# Fitting a minibinder to an archaeal TIGR00289 protein

The surface this minibinder covers is mostly loops, flanked by helices, with aromatic side chains scattered among polar and charged ones. It belongs to an archaeal TIGR00289 family protein. All structures and binding effects here are computed, not measured.

Target sequence: MKLGVLFSGGKDSTYALFKAMQNDEVVCLISVISKNKESYMFHTPNIEITDLQAEAIGLPLIKKETKGEKEKELEDLKEVIEEAKEKYEIEGIVTGAIESVYQSERIQKICNDLELKCINPIWKINQEKLLKELVEKKFKVIVSGVFAYKLDESWLGTEIDEDAIKKLVELKEQYQISPSGEGGEIETTVLDAPFFKKRIEILESEKRMDNDSGVFLIKKAKLVNK

Starting binder, 90 residues: MNLDGVPVSFVRYIEGTSDEEIKVLILAPIDEGDDGDIEDLIQFEVRVDEDGEASVTVPEEYEDDVSEEFIERVKKKARKRRRRYLRKNF

Co-folded model of the target and the binder:
């Protein structure tokens, strides 16, 4: 089955992509980009890095910019999925949804309207299992956003490795932080994975903190041979 | 005690959160001590419905310590998280 993957470049959508590649033919990546910091569905730090990620993976990327208004975002998402269907003859959509019934139902509605299958390969995966699998499978995942108590500037730009997992589990026990960020605590950017044909090297970056929220902005990056 | 100057922080979405009504945990860390150690954590469960109407469960110990202005800050923090909950990484 020919699949398009809704792709933010974070750990969830990238791991969902990996899972989809095991059983089906992934033919394109699909991204919605917002310049609006208050975007309802699509505010992701470094979403613009997705061009490099798509090139590193070796898949075409279809992008659509949105203004970040709730109903407009869904219309923009439907339009870009429809464009992907027309251009790449996709038969289904893959999402990185794990627990959000809101997200999964809205995407399912769009897929029904467009006569596409909707596939959520990591639906209900255990949070610690997800993180351990990423590390075991050699995903290079960095923290690109922090939005919860006790997640400070020192987390920005750090790799999620075994030590980071131990610290995240400790924060769960102390403060009820979700270790994989399911409660909205962290956002991530994937720089490498086993199926990447090239890896991403960051050349220039900036950390920005605003009260208890922060982002790791990738200012310059390049592809490097593996 | 007067909580008006105490910062409030999001922790996470909690059990019972849905598309129609989110539930969030908001913390007010107070009296951090001499070296920034937290002496007390006041936890607020906040519900925010589809219309943006928020309600705050204030711990009994602190019912007399919270002002309308402080409660509004807690609600505002939670309302931001309703918008973020509706967003997902793809």
């Amino acid at each position: 089955m020919k699949l398009g993957v809704l792709f933010s470049g974070g750990k969830d959508s990238t791991y969902a992509l990996f899972k989809a590649m095991q059983n089906d033919e992934v033919v394109c990546l699909i991204s919605v980009i917002s310049k609006n910091k208050e975007s309802y569905m699509f505010h992701t730090p470094n979403i613009e890095i997705t061009d490099l990620q798509a090139e590193a993976i070796g898949l075409p990327l279809i992008k659509k910019e949105t203004k970040g208004e709730k109903e407009k975002e869904l219309e923009d998402l439907k339009e870009v999925i429809e464009e992907a269907k027309e251009k790449y003859e996709i038969e289904g959509i893959v999402t990185g949804a794990i627990e959000s019934v809101y997200q999964s139902e809205r995407i399912q509605k769009i897929c029904n309207d467009l006569e596409l299958k909707c596939i959520n390969p990591i639906w209900k995966i255990n949070q610690e299992k997800l993180l351990k699998e990423l590390v075991e499978k050699k995903f290079k995942v960095i923290v690109s956003g922090v939005f919860a108590y006790k997640l400070d500037e020192s987390w920005l730009g750090t790799e999620i490795d075994e030590d980071a997992i131990k610290k995240l589990v400790e924060l769960k026990e102390q403060y009820q932080i979700s270790p994989s960020g399911e409660g909205g605590e962290i956002e991530t950017t994937v720089l490498d994975a086993p199926f990447f044909k090239k890896r991403i090297e960051i050349l220039e970056s900036e950390k920005r903190m605003d009260n208890d929220s922060g982002v790791f902005l990738i200012k310059k990056a390049k592809l490097v041979n593996k | 005690m007067n909580l008006d100057g105490v910062p409030v922080s999001f922790v996470r979405y909690i059990e019972g959160t849905s598309d129609e009504e989110i539930k969030v945990l908001i913390l007010a860390p107070i009296d951090e001590g001499d070296d920034g150690d937290i002496e007390d954590l006041i936890q607020f469960e906040v519900r925010v419905d589809e219309d943006g109407e928020a309600s705050v469960t204030v711990p009994e110990e602190y019912e007399d310590d919270v002002s309308e202005e402080f409660i509004e800050r807690v609600k505002k923090k939670a309302r931001k998280r309703r918008r973020r909950y509706l967003r997902k990484n793809f």

Each variant is made from, and compared with, the best design so far, called the template. Residues are the binder's unless marked as the target's.

## p.Asp19Phe + p.Arg87Val

Q: Do these loop swaps make the binder stickier?

A: No, it is predicted to be about equally sticky, so the template stays. Asp19 hydrogen-bonds to the backbone of target Tyr102, whereas Phe19 rests against target Glu105. Arg87 only grazes the target, while Val87 meets target Glu73. The binder shifts position for no net gain.

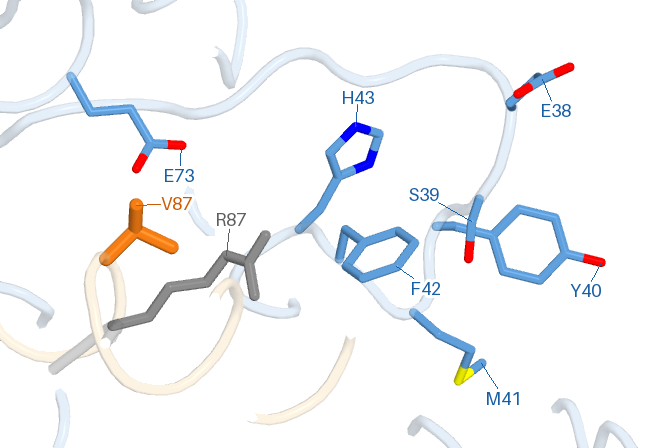
The p.Arg87Val swap near target Met41, Phe42 and Glu73, with the old side chain gray, the new one orange and target residues blue. Here and below, any dashes link polar atoms that lie close in one sampled model; the discussion ignores those that don't recur across predictions.

## p.Asp19Arg + p.Leu86Ile

Q: Does this pair make the association less stable?

A: No, modelled stability is about the same, and neither swap is kept. Arg19 still touches target Tyr102 but lacks aspartate's hydrogen bond. In the helix, Ile86 loses leucine's contact with that tyrosine. New first-strand contacts with target Asn211 and Asp212 may compensate.

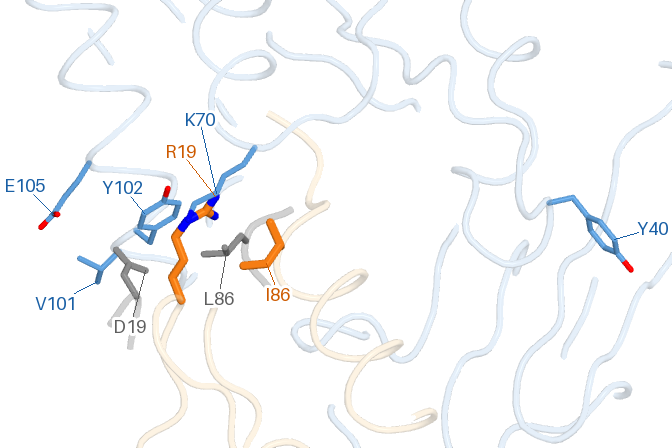
The p.Asp19Arg + p.Leu86Ile swaps, with target Val101, Tyr102 and Glu105.

## p.Phe10Tyr

Q: Does adding a hydroxyl in the first strand hurt binding?

A: No, predicted binding is essentially unchanged, and the template stands. Like phenylalanine, Tyr10 lies against target Ala148 and pairs backbone to backbone with target Tyr149. An added backbone hydrogen bond to target Asp212 brings no clear benefit.

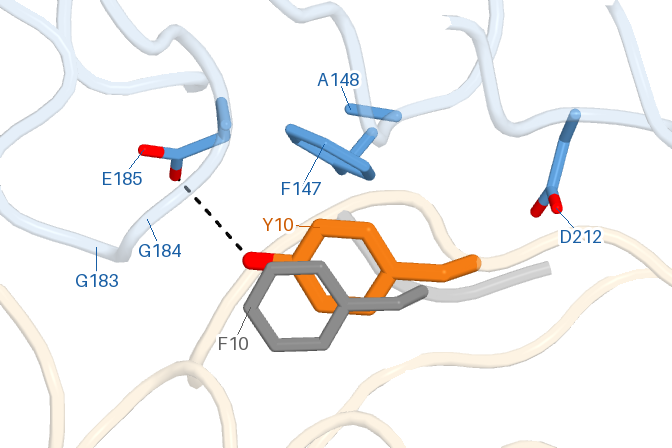
The p.Phe10Tyr swap beside target Phe147, Ala148 and Asp212.

## p.Phe10Leu + p.Phe90Leu

Q: Is it correct to say this variant outperforms the template?

A: No, computed performance is on par, so it is set aside. Leu10 loses the backbone bond to target Tyr149. At the binder's tail, Leu90 keeps target Leu77 but lets go of target Gln103 and Ile107. The binder repositions, and new hydrogen bonds elsewhere may offset the losses.

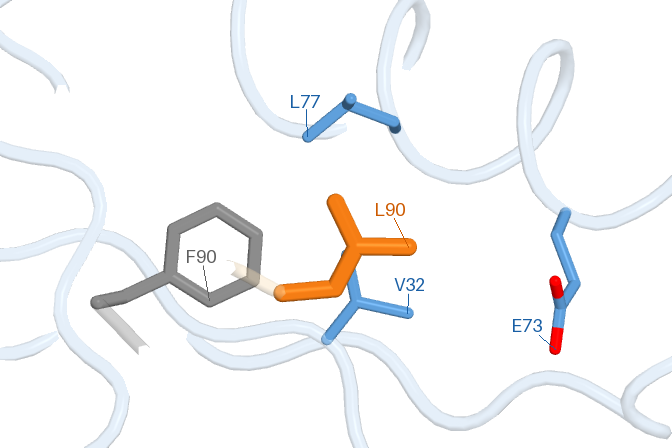
The p.Phe90Leu swap near target Val32, Glu73 and Leu77, with the old binder overlaid on the new pose.

## p.Val11Thr

Q: I'm worried this swap might wreck binding. Should I be?

A: No, it is predicted to leave binding alone, and valine stays. Both side chains sit loosely by target Ala148, Tyr149 and Ile177. Threonine shares valine's branched shape, which probably suits this strand position.

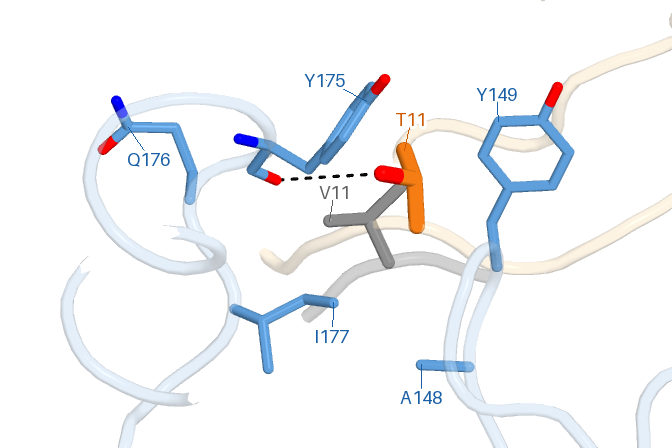
The p.Val11Thr swap among target Tyr149, Tyr175 and Ile177.

## p.Glu20Gly + p.Pro29Met

Q: Do these second-strand swaps undermine what the template does well?

A: No, they build on it, improving predicted binding, and this variant becomes the template. Glu20 has no lasting contact, while Gly20 brushes target Tyr102. Met29, like proline, leans on target Tyr149. Ser18 gains a backbone hydrogen bond to target Arg106, and Asn89 bonds to target Gln103, though Asp19 and Ile38 lose some packing. Glycine's flexibility may help the neighboring loop settle, but neither swap is tested alone.

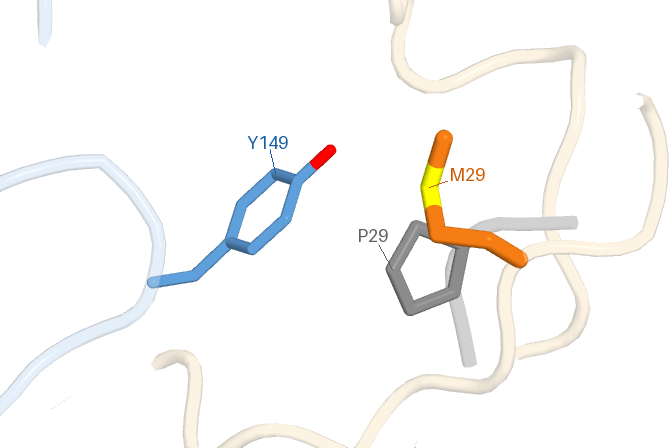
The p.Pro29Met swap beside target Tyr149.

## p.Arg12Asp

Q: Does reversing this first-strand charge make the binder stickier?

A: No, it is predicted to be less sticky, so arginine stays. Arg12 hydrogen-bonds to target Gln176 and lies along target Ile177. The shorter aspartate gives up those contacts and puts a negative charge near target Glu185, which likely repels it.

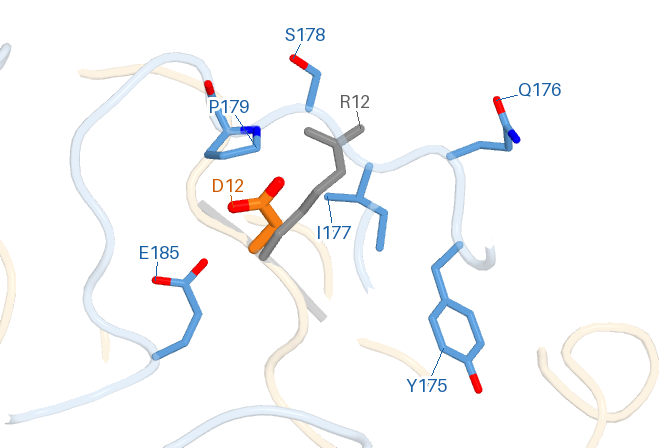
The p.Arg12Asp swap near target Gln176, Ile177 and Glu185.

## p.Phe10Pro + p.Tyr13Thr

Q: Do these first-strand swaps make the association less stable?

A: No, the modelled association becomes far more stable, and both enter the template. Pro10 keeps the backbone bond to target Tyr149, since proline can still accept a hydrogen bond, and rests on target Asp212 instead of Ala148. Thr13 retains tyrosine's contact with target Gly183, adding a hydrogen bond to that residue's backbone and another from its own backbone to target Glu185.

Nearby, Val11 now reaches target Ile177. Smaller side chains may let the strand sit closer, though the credit belongs to the pair.

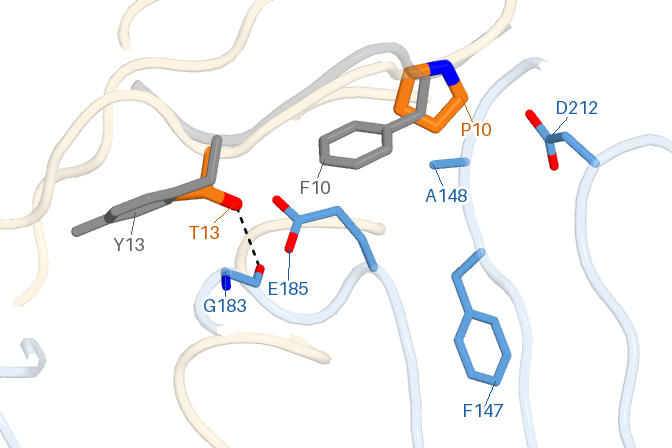
The p.Phe10Pro + p.Tyr13Thr swaps, with target Ala148, Gly183, Glu185 and Asp212.

## p.Val11Gln

Q: Does glutamine here hurt binding?

A: Yes, predicted binding suffers badly, and valine stays. Val11 nestles against target Gln176 and Ile177, which glutamine only skims. Thr13 loses its bond to target Glu185, and Leu27 and Leu41 come off target Tyr149. Since threonine is tolerated on the starting template, length and shape may matter more than polarity.

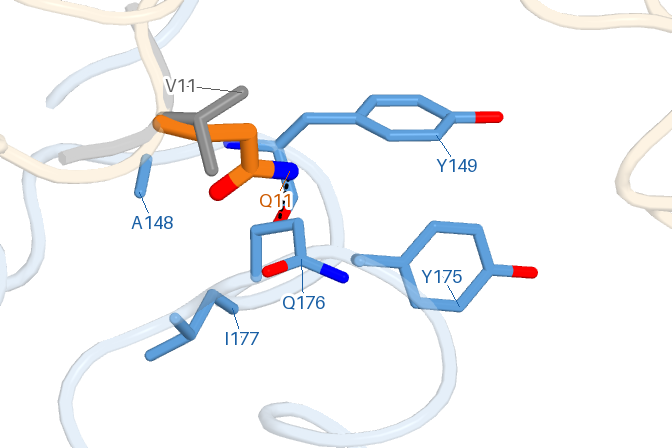
The p.Val11Gln swap near target Tyr175, Gln176 and Ile177.

## p.Arg87His + p.Phe90Tyr

Q: Is it fair to say these tail swaps beat the template?

A: No, predicted binding is on par, and neither is kept. Position 87 makes only glancing contact either way. Phe90 touches target Leu6, Leu77, Gln103 and Ile107, whereas the more polar Tyr90 retains only target Leu77. The contacts don't explain why this costs so little.

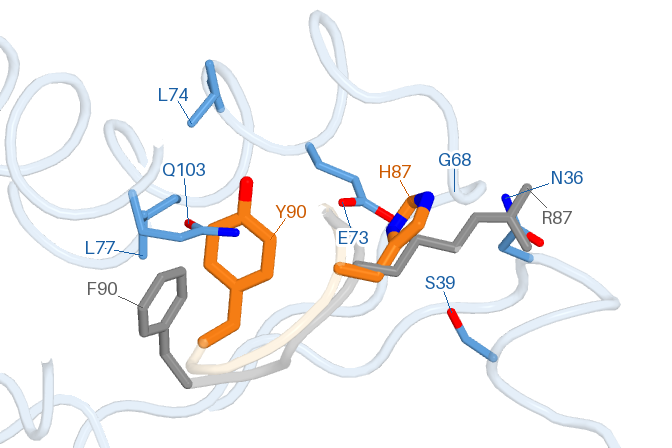
The p.Arg87His + p.Phe90Tyr swaps, with target Glu73, Leu77 and Gln103.

## p.Val11Ala + p.Arg84Trp

Q: Should I worry that this pair might wreck binding?

A: Yes, binding is predicted to worsen sharply, so the template stays. Ala11 loses valine's snug contact with target Gln176 and Ile177. In the helix, Trp84 keeps target Phe147 but trades target Gly184 for Tyr40 and Glu187. Arg12 and Thr13 lose hydrogen bonds, and Arg81 loses its salt bridge to target Glu185. An underfilled position 11 is a plausible cause, but so is tryptophan's bulk.

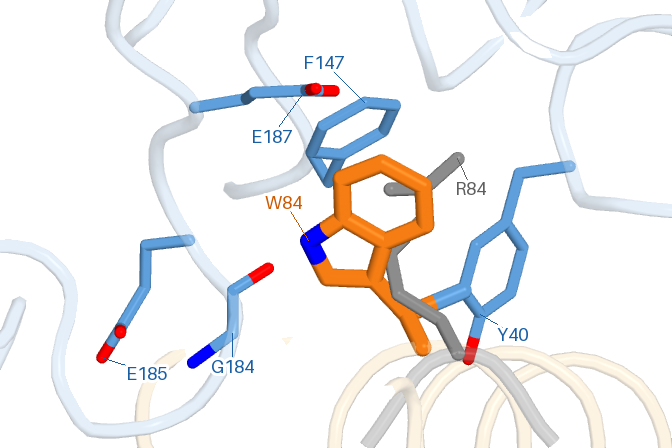
The p.Arg84Trp swap among target Tyr40, Phe147 and Glu187.

## p.Leu27Val

Q: Does shortening this second-strand side chain undermine the template?

A: No, predicted binding improves, and Val27 joins the template. Both residues touch target Tyr149, so the contact changes lie elsewhere. Glu39 gains a salt bridge to target Lys150 and a hydrogen bond to target Tyr175, Ser9 meets target Asp212, and Met29 leaves target Tyr149. Compact, strand-friendly valine may let its neighbors approach more closely.

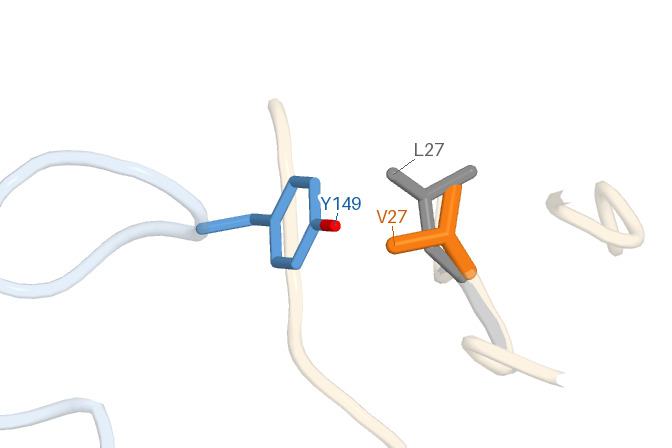
The p.Leu27Val swap beside target Tyr149.

## p.Pro10Met

Q: Does methionine here make the binder stickier?

A: No, it is modelled as less sticky, and proline stays. Met10 preserves the backbone pairing with target Tyr149 and exchanges packing against target Asp212 for a backbone hydrogen bond. Despite some gains elsewhere, Ser9, Val11 and Arg12 lose contact with target Asp212, Ile177 and Ser178, respectively. Proline's rigid ring may hold this stretch in place.

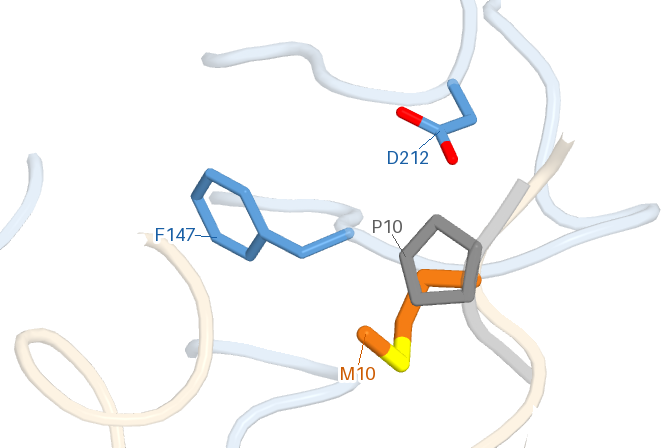
The p.Pro10Met swap near target Phe147 and Asp212.

## p.Ser18Asp

Q: Does this loop swap make the association less stable?

A: Yes, computed stability falls, so serine stays. The Ser18 backbone hydrogen-bonds to target Arg106, while Asp18 finds no consistent partner, and Val11, Arg12 and Arg81 each lose some packing. An acid near an arginine looks attractive, but aspartate may favor a different loop shape.

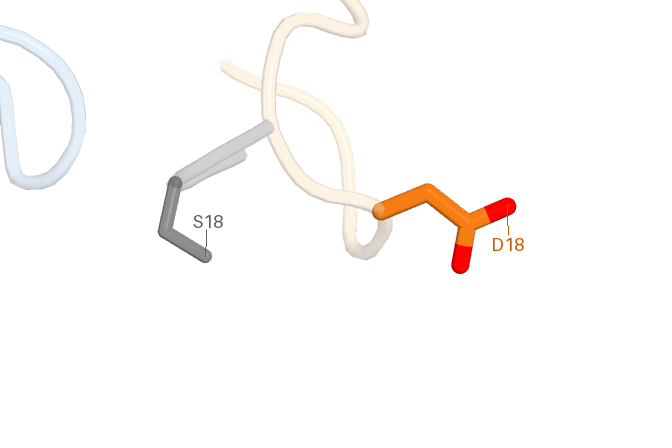
The p.Ser18Asp swap, with the old binder overlaid on the new pose and no target residue near enough to draw.

## p.Thr17Tyr

Q: Does a larger side chain at the first strand's end hurt binding?

A: No, predicted binding is essentially unchanged, and the template stands. Both residues merely brush target Tyr102, so the ring appears to add little.

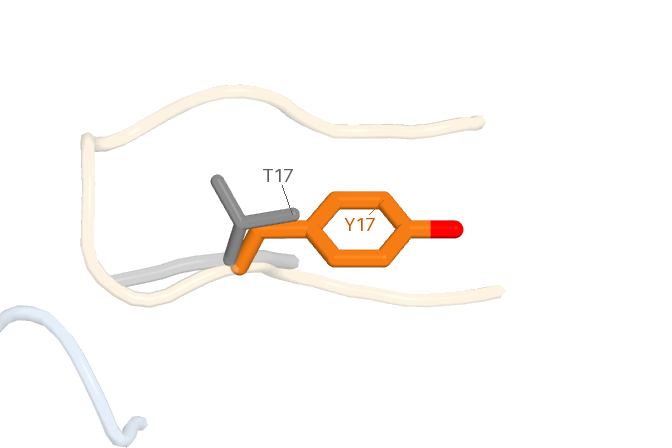
The p.Thr17Tyr swap, with no target residue near enough to draw.

## The resulting design

The best design carries p.Phe10Pro + p.Tyr13Thr + p.Glu20Gly + p.Leu27Val + p.Pro29Met. It is predicted to bind far better than the start, with a confidently modelled interface.

Final sequence: MNLDGVPVSPVRTIEGTSDGEIKVLIVAMIDEGDDGDIEDLIQFEVRVDEDGEASVTVPEEYEDDVSEEFIERVKKKARKRRRRYLRKNF

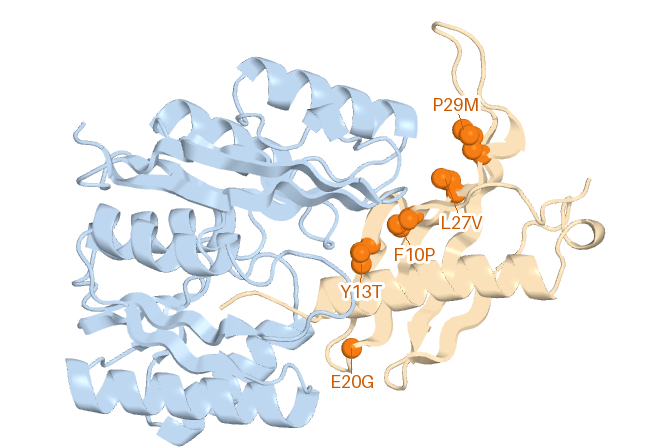
The whole final complex, with the target pale blue, the binder pale orange and side chains that differ from the start as orange spheres.

## What this target wants

The predictions favor a closely fitted first strand. That means rigid Pro10 by target Tyr149 and Asp212, compact, branched Val11 against target Gln176 and Ile177, long Arg12 bonding to target Gln176, and small, polar Thr13 at target Gly183 and Glu185.

Around that strand, they favor hydrophobic Val27 and Leu41 on target Tyr149, and Ser18 with its backbone facing target Arg106. The final model also pairs opposite charges: Glu39 with target Lys150, and helix residues Lys77, Arg81 and Arg84 with target Asp212, Glu185 and Glu187, respectively.

Positions 17, 19, 86, 87 and 90 appear tolerant of the swaps tried. The predictions argue against aspartate at 12 or 18, methionine in place of Pro10, glutamine at 11, and Ala11 combined with Trp84.